Side-chain replacements in a nanobody against a bacterial lumazine-binding protein

The target is a bacterial lumazine-binding protein, or possibly one domain of it: MTEREQVLAVVQGYFDALYNGSVEGFRAIFHPQAQLFTAEGGNEAALDFESYMQRVAGRVAPASRNDQRFDEVVSATIASPTTAHVRVKDALAPNHFVDELLLVKFADGWKIVCKAYAYNNAARAG

The starting binder is a 114-residue nanobody: QVQLQESGGGLVQAGGSLRLSCAASGSSIRHAIVGWYRQAPGKQREFVAISLGTYTDYAGSVKGRFTISRDNAKNTVYLQMNSLEPEDTAVYYCNVYKSGTLYWGQGTQVTVSA

Backbone model:
Amino acid sequence: MTEREQVLAVVQGYFDALYNGSVEGFRAIFHPQAQLFTAEGGNEAALDFESYMQRVAGRVAPASRNDQRFDEVVSATIASPTTAHVRVKDALAPNHFVDELLLVKFADGWKIVCKAYAYNNAARAG
Amino acid sequence: QVQLQESGGGLVQAGGSLRLSCAASGSSIRHAIVGWYRQAPGKQREFVAISLGTYTDYAGSVKGRFTISRDNAKNTVYLQMNSLEPEDTAVYYCNVYKSGTLYWGQGTQVTVSA
Repeated sequence: MTEREQVLAVVQGYFDALYNGSVEGFRAIFHPQAQLFTAEGGNEAALDFESYMQRVAGRVAPASRNDQRFDEVVSATIASPTTAHVRVKDALAPNHFVDELLLVKFADGWKIVCKAYAYNNAARAG
Repeated sequence: QVQLQESGGGLVQAGGSLRLSCAASGSSIRHAIVGWYRQAPGKQREFVAISLGTYTDYAGSVKGRFTISRDNAKNTVYLQMNSLEPEDTAVYYCNVYKSGTLYWGQGTQVTVSA
């Protein structure tokens, strides 16, 4: 598999983990020291990965509600042999998001090291 | 378990066009990573095109000439190949990555004569 294919496989795993609310799924694709940030509209958060997993475990998974999926890769850039950026769109109903995913390739594969996200409810399909 | 069957290969004159099809069965490709690869005689298999949802990307040598697409209702992936060159001669393979597993087709021969 090319580096681009490997990065896209991590992003596919991210979409599946998000939809299923799968802590195990996220642990497979995030670096354990990953950081998550948002500040849009005064809705600030700065989470380490374990705090993010507590939120995932504490919410109702989209799959349990049979929510529609809005997963989209907007762009993917392999910036070097070990660094990548992927912009995605996704949803946790009723909210839609744009996520900026920063990835690094470690000895055991590509991992997400940072997620910066914002609400994108204007792009919500009807 | 996904099964893949390519078709649409053949002999074409340089400057011509072909459309390859890759029919998938056993599982939906709707949310899968799909791709096209090719292998010329005596060379390693090389990347041609990839798609996930509406995202697509191409090898530099085919960009602007080849287009990957899919029809989810037919569970089929396509490769439209325009402005074909002799160096495009190869066996073309589709693949599907789904749920941690990579599936390959058996390939279809494309031969571009000068």

Residues are numbered sequentially along each chain, without an antibody numbering scheme. The site centres on the target's N-terminal helix, from Arg4 to Asp16, and the neighbouring strand from Glu72 to Ala76, with Met1, Thr2 and Arg69 in loops nearby. The nanobody meets it with all three CDRs and with framework residues Tyr37 and Phe47.

All structures and binding outcomes here come from computation, not measurement. Each mutant is compared with the reference, the best design up to that point, which is initially the starting nanobody.

Leu102Arg, in CDR3, is predicted to strengthen binding. The leucine only grazes the target's Met1, whereas the arginine lies against it and forms a salt bridge with the target's Glu5. The binder's His31 also gains contact with the target's Arg69. A long, positive side chain plausibly helps by reaching an acid that leucine cannot pair with. This mutant becomes the reference.

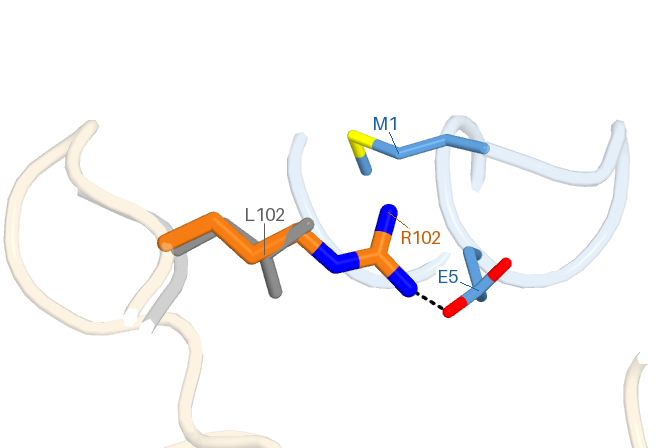
Leu102Arg beside the target's Met1 and Glu5, with the old side chain gray, the new one orange and target residues blue. Here and below, any dashes link polar atoms that lie close in one sampled model; the text goes by what most predictions agree on, which may be fewer bonds.

Thr54Ser, in CDR2, leaves predicted binding essentially unchanged. Both small hydroxyl side chains make only glancing contact with the target's Glu72, so the threonine's extra methyl group seems to contribute little. The reference keeps Thr54.

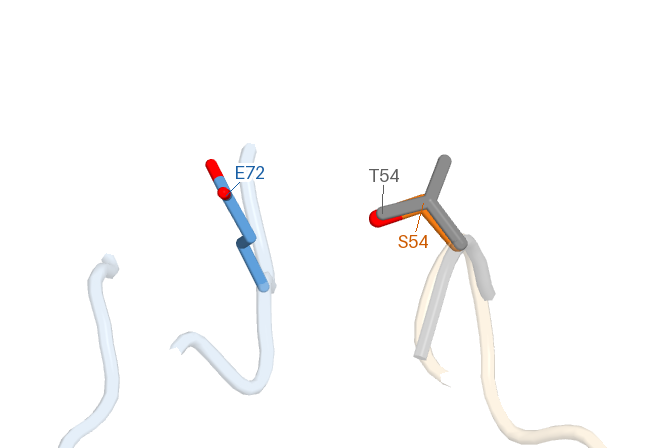
Thr54Ser and the target's Glu72.

With Asp57Ser, also in CDR2, the design ranks about the same. The aspartate rests against the target's Arg4 and forms a salt bridge with it, while the serine offers a hydrogen bond instead. Two other contacts drop out, binder Leu52 with target Val73 and binder Tyr55 with target Ser75. The charge pair appears dispensable, although the replacement earns no place in the reference.

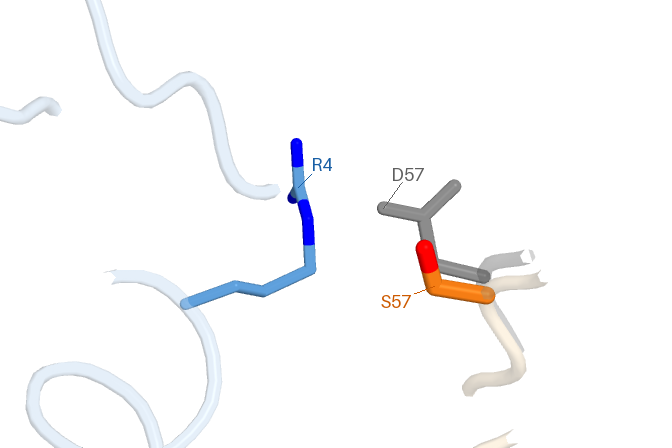
Asp57Ser and the target's Arg4.

Ile33Thr, in CDR1, makes a far poorer predicted binder and is dropped. The isoleucine sits against Leu8, Ala9 and Gln12 on the target's helix. The mutant cannot be placed reliably on the target, so its contacts are unknown. A likely cause is that threonine, shorter and polar, covers this largely nonpolar patch poorly.

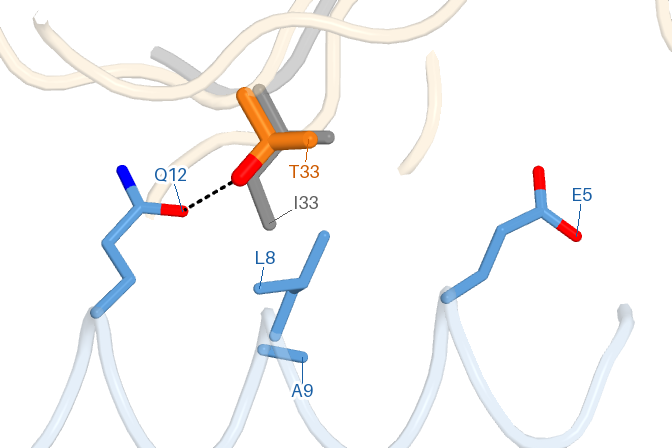
Ile33Thr with the target's Glu5, Leu8, Ala9 and Gln12.

Tyr55Leu, in CDR2, is predicted to weaken binding sharply. The tyrosine hydrogen-bonds to the target's Arg4 and spans its Leu8, Val73, Ser75 and Ala76, bridging helix and strand. With leucine, no dependable arrangement of the complex emerges. Hydrophobicity alone seems insufficient here, since leucine has neither the broad ring nor the hydroxyl. Tyr55 stays.

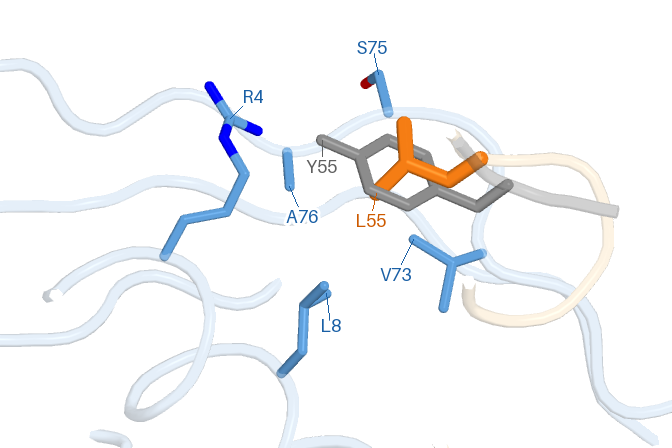
Tyr55Leu with the target's Arg4, Leu8, Val73, Ser75 and Ala76.

Ile50Val, in CDR2, ranks far higher. Valine touches the same target residues as isoleucine, Glu5 and Leu8, and the binder's Phe47 gains contact with that glutamate. Removing one carbon may let the helix settle more comfortably against the nanobody, but so small a change in contacts does not fully explain the size of the gain. The reference now carries Val50 and Arg102.

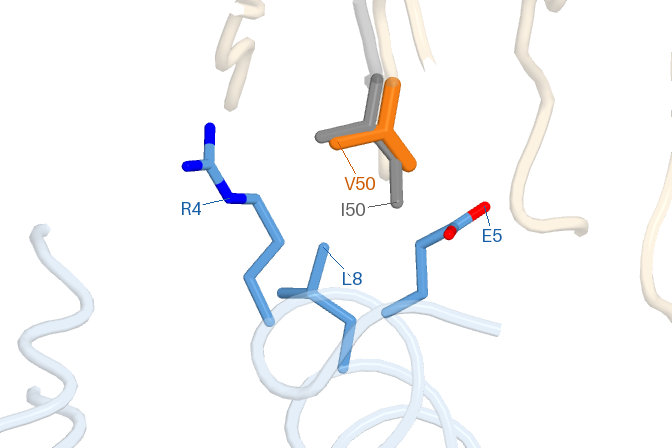
Ile50Val with the target's Arg4, Glu5 and Leu8.

Ile33Leu makes no appreciable difference to predicted binding. Leucine keeps the contacts with the target's Leu8 and Ala9 but not with Gln12. Elsewhere, binder Leu52 reaches target Val11, and binder Tyr97 loses a backbone hydrogen bond to target Gln12. Taken with the threonine result, this suggests that position 33 needs nonpolar bulk more than a particular branching pattern. Ile33 is retained.

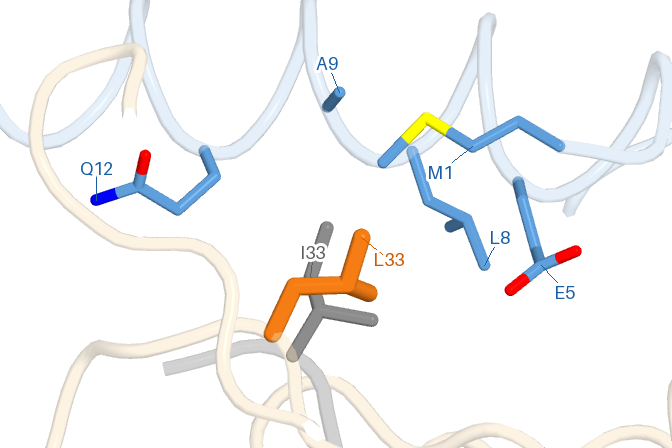
Ile33Leu with the target's Met1, Glu5, Leu8, Ala9 and Gln12.

Ser99Asp, in CDR3, ranks level with the reference. The serine just brushes the target's Gln12, and the aspartate brings a negative charge near the target's Asp16. Like charges repel, but at the edge of the interface water may screen them or the side chain may turn away. The replacement is not kept.

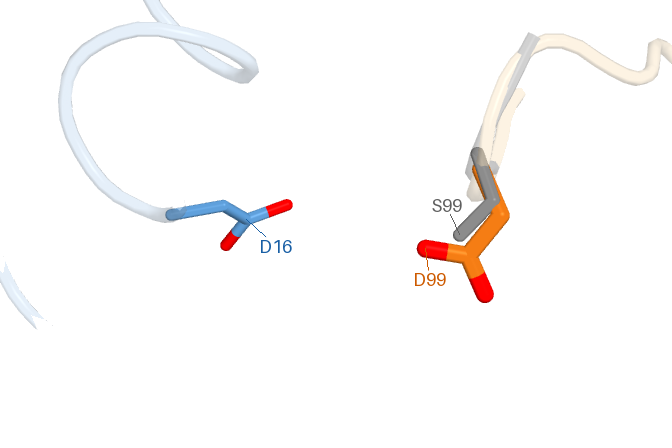
Ser99Asp and the target's Asp16.

Thr54Gly + Arg102Leu gives a better predicted binder. Position 54 trades a slight contact with the target's Glu72 for one with Val73. Restoring Leu102 gives up the salt bridge to the target's Glu5 and most of the contact with Met1. Meanwhile, binder Gly53 forms a backbone-to-backbone hydrogen bond with target Val73, binder Leu52 gains target Leu8 and Val11, and binder Tyr97 loses its backbone hydrogen bond to target Gln12.

Glycine can adopt backbone angles that threonine and serine disfavour, which could let CDR2 fit more closely to the strand. Neither replacement is tested alone on this reference, however, so the gain belongs to the pair. Both are carried forward, and the reference now differs from the start only by Val50 and Gly54.

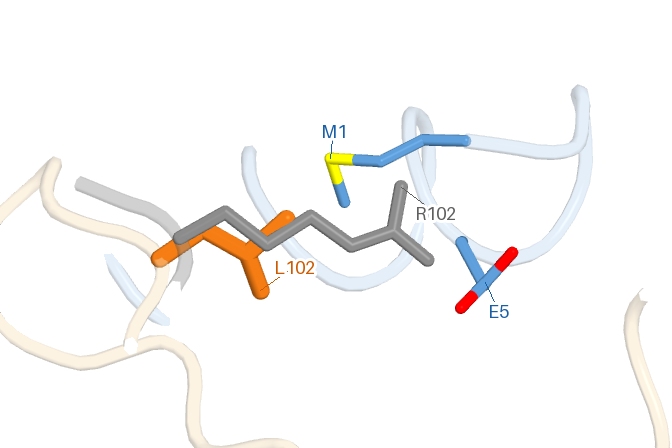
Arg102Leu with the target's Met1 and Glu5.

Asp57Trp has no clear effect on predicted binding. The tryptophan still lies against the target's Arg4 but cannot form the salt bridge. An aromatic ring can be a good partner for arginine, which may offset the loss, or the position may simply matter little. Asp57 remains.

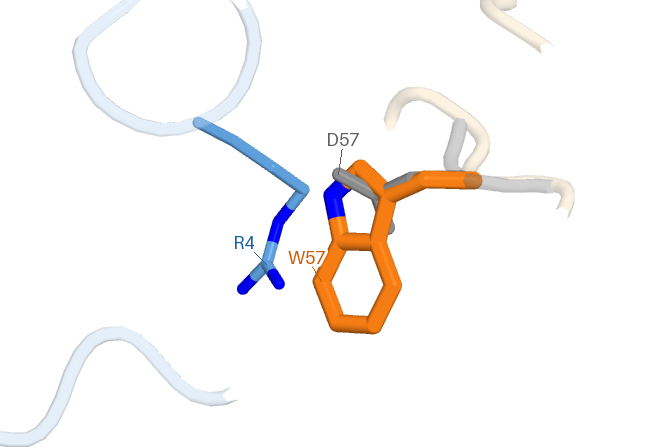
Asp57Trp and the target's Arg4.

Asn95Asp, in CDR3, ranks lower and is set aside. The asparagine is in marginal contact with the target's Glu5, and the aspartate puts a like charge beside it. Because the two side chains are nearly the same shape, repulsion is the probable cause. That glutamate is surrounded by the binder's Tyr37, Phe47 and Val50, so it may be less able than the target's Asp16 to escape a nearby acid.

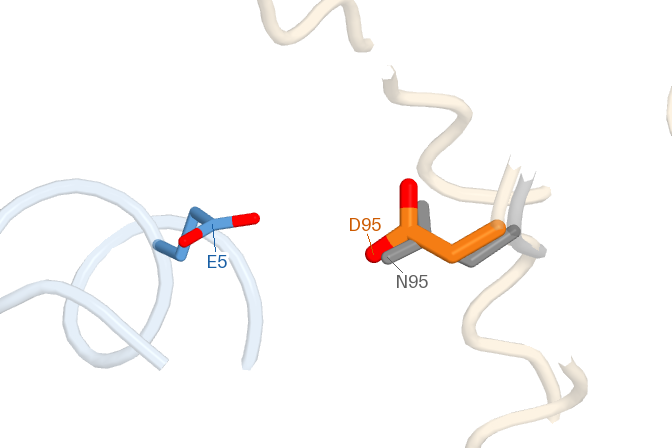
Asn95Asp and the target's Glu5.

Ser99Gly neither strengthens nor weakens predicted binding. Serine and glycine both skim the target's Gln12 and Asp16, consistent with a peripheral position whose side chain does little. The reference is unchanged.

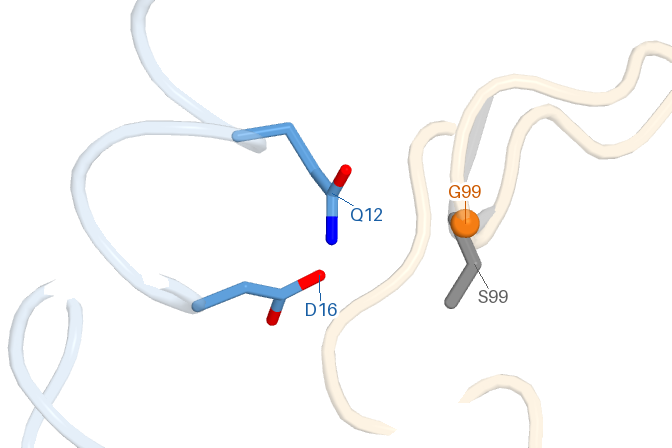
Ser99Gly with the target's Gln12 and Asp16.

Val50Ala + Ser99Asn ranks about as well as the reference and is not adopted. Alanine loses valine's contact with the target's Leu8 and only just reaches Glu5, while asparagine keeps serine's faint contacts with the target's Gln12 and Asp16. The two effects could cancel, but position 99 has tolerated its other replacements. A simpler inference is that position 50 benefits more from being smaller than isoleucine than from making close contacts.

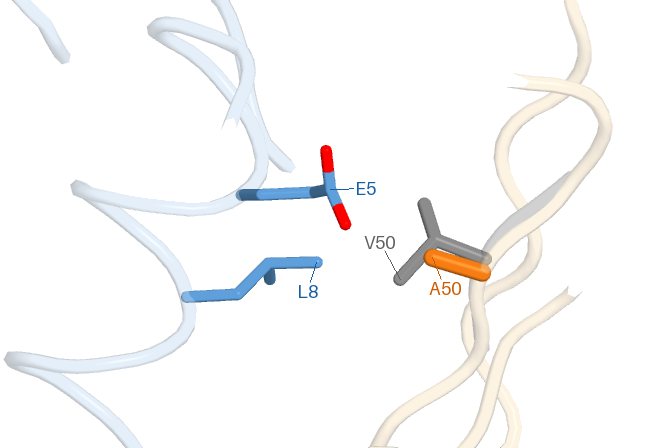
Val50Ala with the target's Glu5 and Leu8.

For Asp57His, predicted binding holds steady. Histidine rests against the target's Arg4 and hydrogen-bonds to it in place of the salt bridge. Serine, tryptophan and histidine all match aspartate here, so the position seems to accept quite different ways of meeting the arginine. The reference keeps its aspartate.

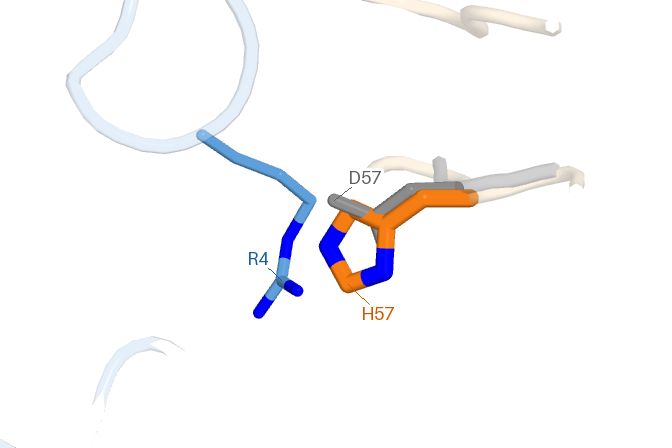
Asp57His and the target's Arg4.

Leu52Gly, in CDR2, is a much poorer predicted binder and is discarded. The leucine fits between Leu8, Val11 and Gln12 of the target's helix and Val73 of its strand. The glycine mutant yields no trustworthy model of the complex. Removing the side chain presumably leaves this hydrophobic groove empty, and a third consecutive glycine may also make the loop too flexible.

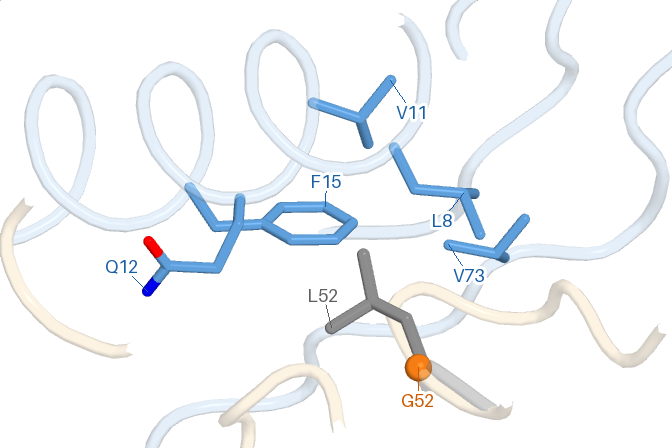
Leu52Gly, laid onto the earlier design's pose, with the target's Leu8, Val11, Gln12, Phe15 and Val73.

Tyr55Ser + Ser99Asp ranks far lower and is not kept. In the reference, the tyrosine contacts the target's Arg4, Leu8, Val73, Ser75 and Ala76, with hydrogen bonds to Arg4 and the backbone of Ala76. Serine retains only the Val73 contact. Binder Asp99 again lies near target Asp16, and binder Tyr97 regains its backbone hydrogen bond to target Gln12. Since Ser99Asp alone was neutral on an earlier reference, losing the tyrosine is the likelier cause. A hydroxyl without the ring appears to be no substitute.

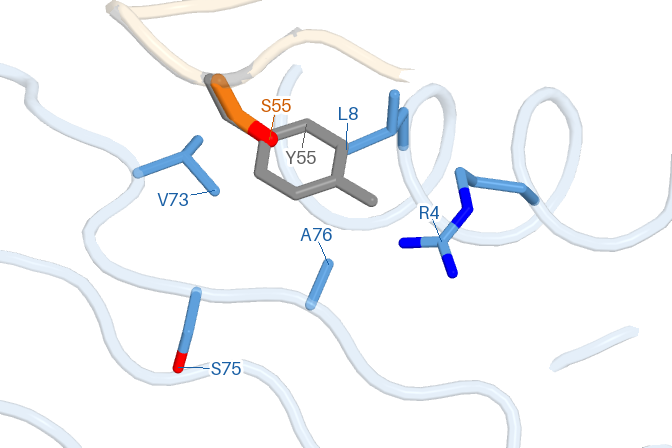
Tyr55Ser with the target's Arg4, Leu8, Val73, Ser75 and Ala76.

The best design overall is the starting nanobody with Ile50Val + Thr54Gly: QVQLQESGGGLVQAGGSLRLSCAASGSSIRHAIVGWYRQAPGKQREFVAVSLGGYTDYAGSVKGRFTISRDNAKNTVYLQMNSLEPEDTAVYYCNVYKSGTLYWGQGTQVTVSA

It is a far better predicted binder than the start, and its interface is modelled with confidence.

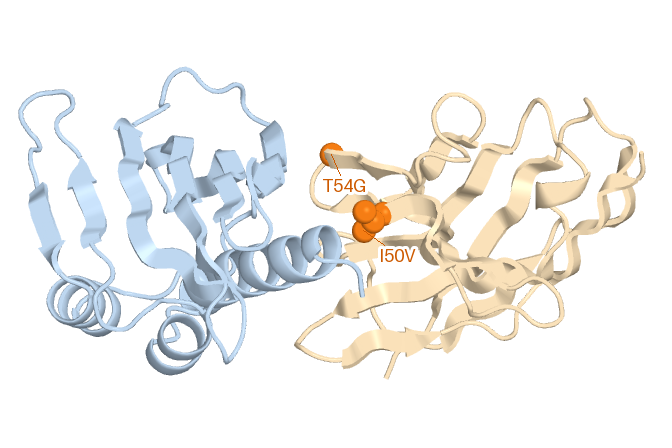
The final complex, with the target pale blue, the binder pale orange and side chains that differ from the start as orange spheres.

The predictions favour a binder that covers the nonpolar surface around the target's Leu8 and bridges from the helix to Val73. Three binder positions carry much of this interface. Position 33 needs a sizeable aliphatic side chain, either isoleucine or leucine. Position 52 needs hydrophobic bulk, supplied here by leucine, and position 55 favours tyrosine, which combines a broad ring with hydrogen bonding. His31, Tyr37, Phe47 and Tyr97 also touch the target, but their preferences are untested.

Around these anchors, the models prefer valine to isoleucine at binder position 50 and tolerate alanine there alongside Asn99. Glycine at 54, introduced together with the return to Leu102, accompanies a backbone hydrogen bond to the target's strand. Positions 57 and 99 are permissive, and Arg102 helps in the starting design but is not needed in the best one. The changes to avoid, by these predictions, are shrinking the side chains at 33, 52 or 55 and placing an acid at 95 beside the target's Glu5.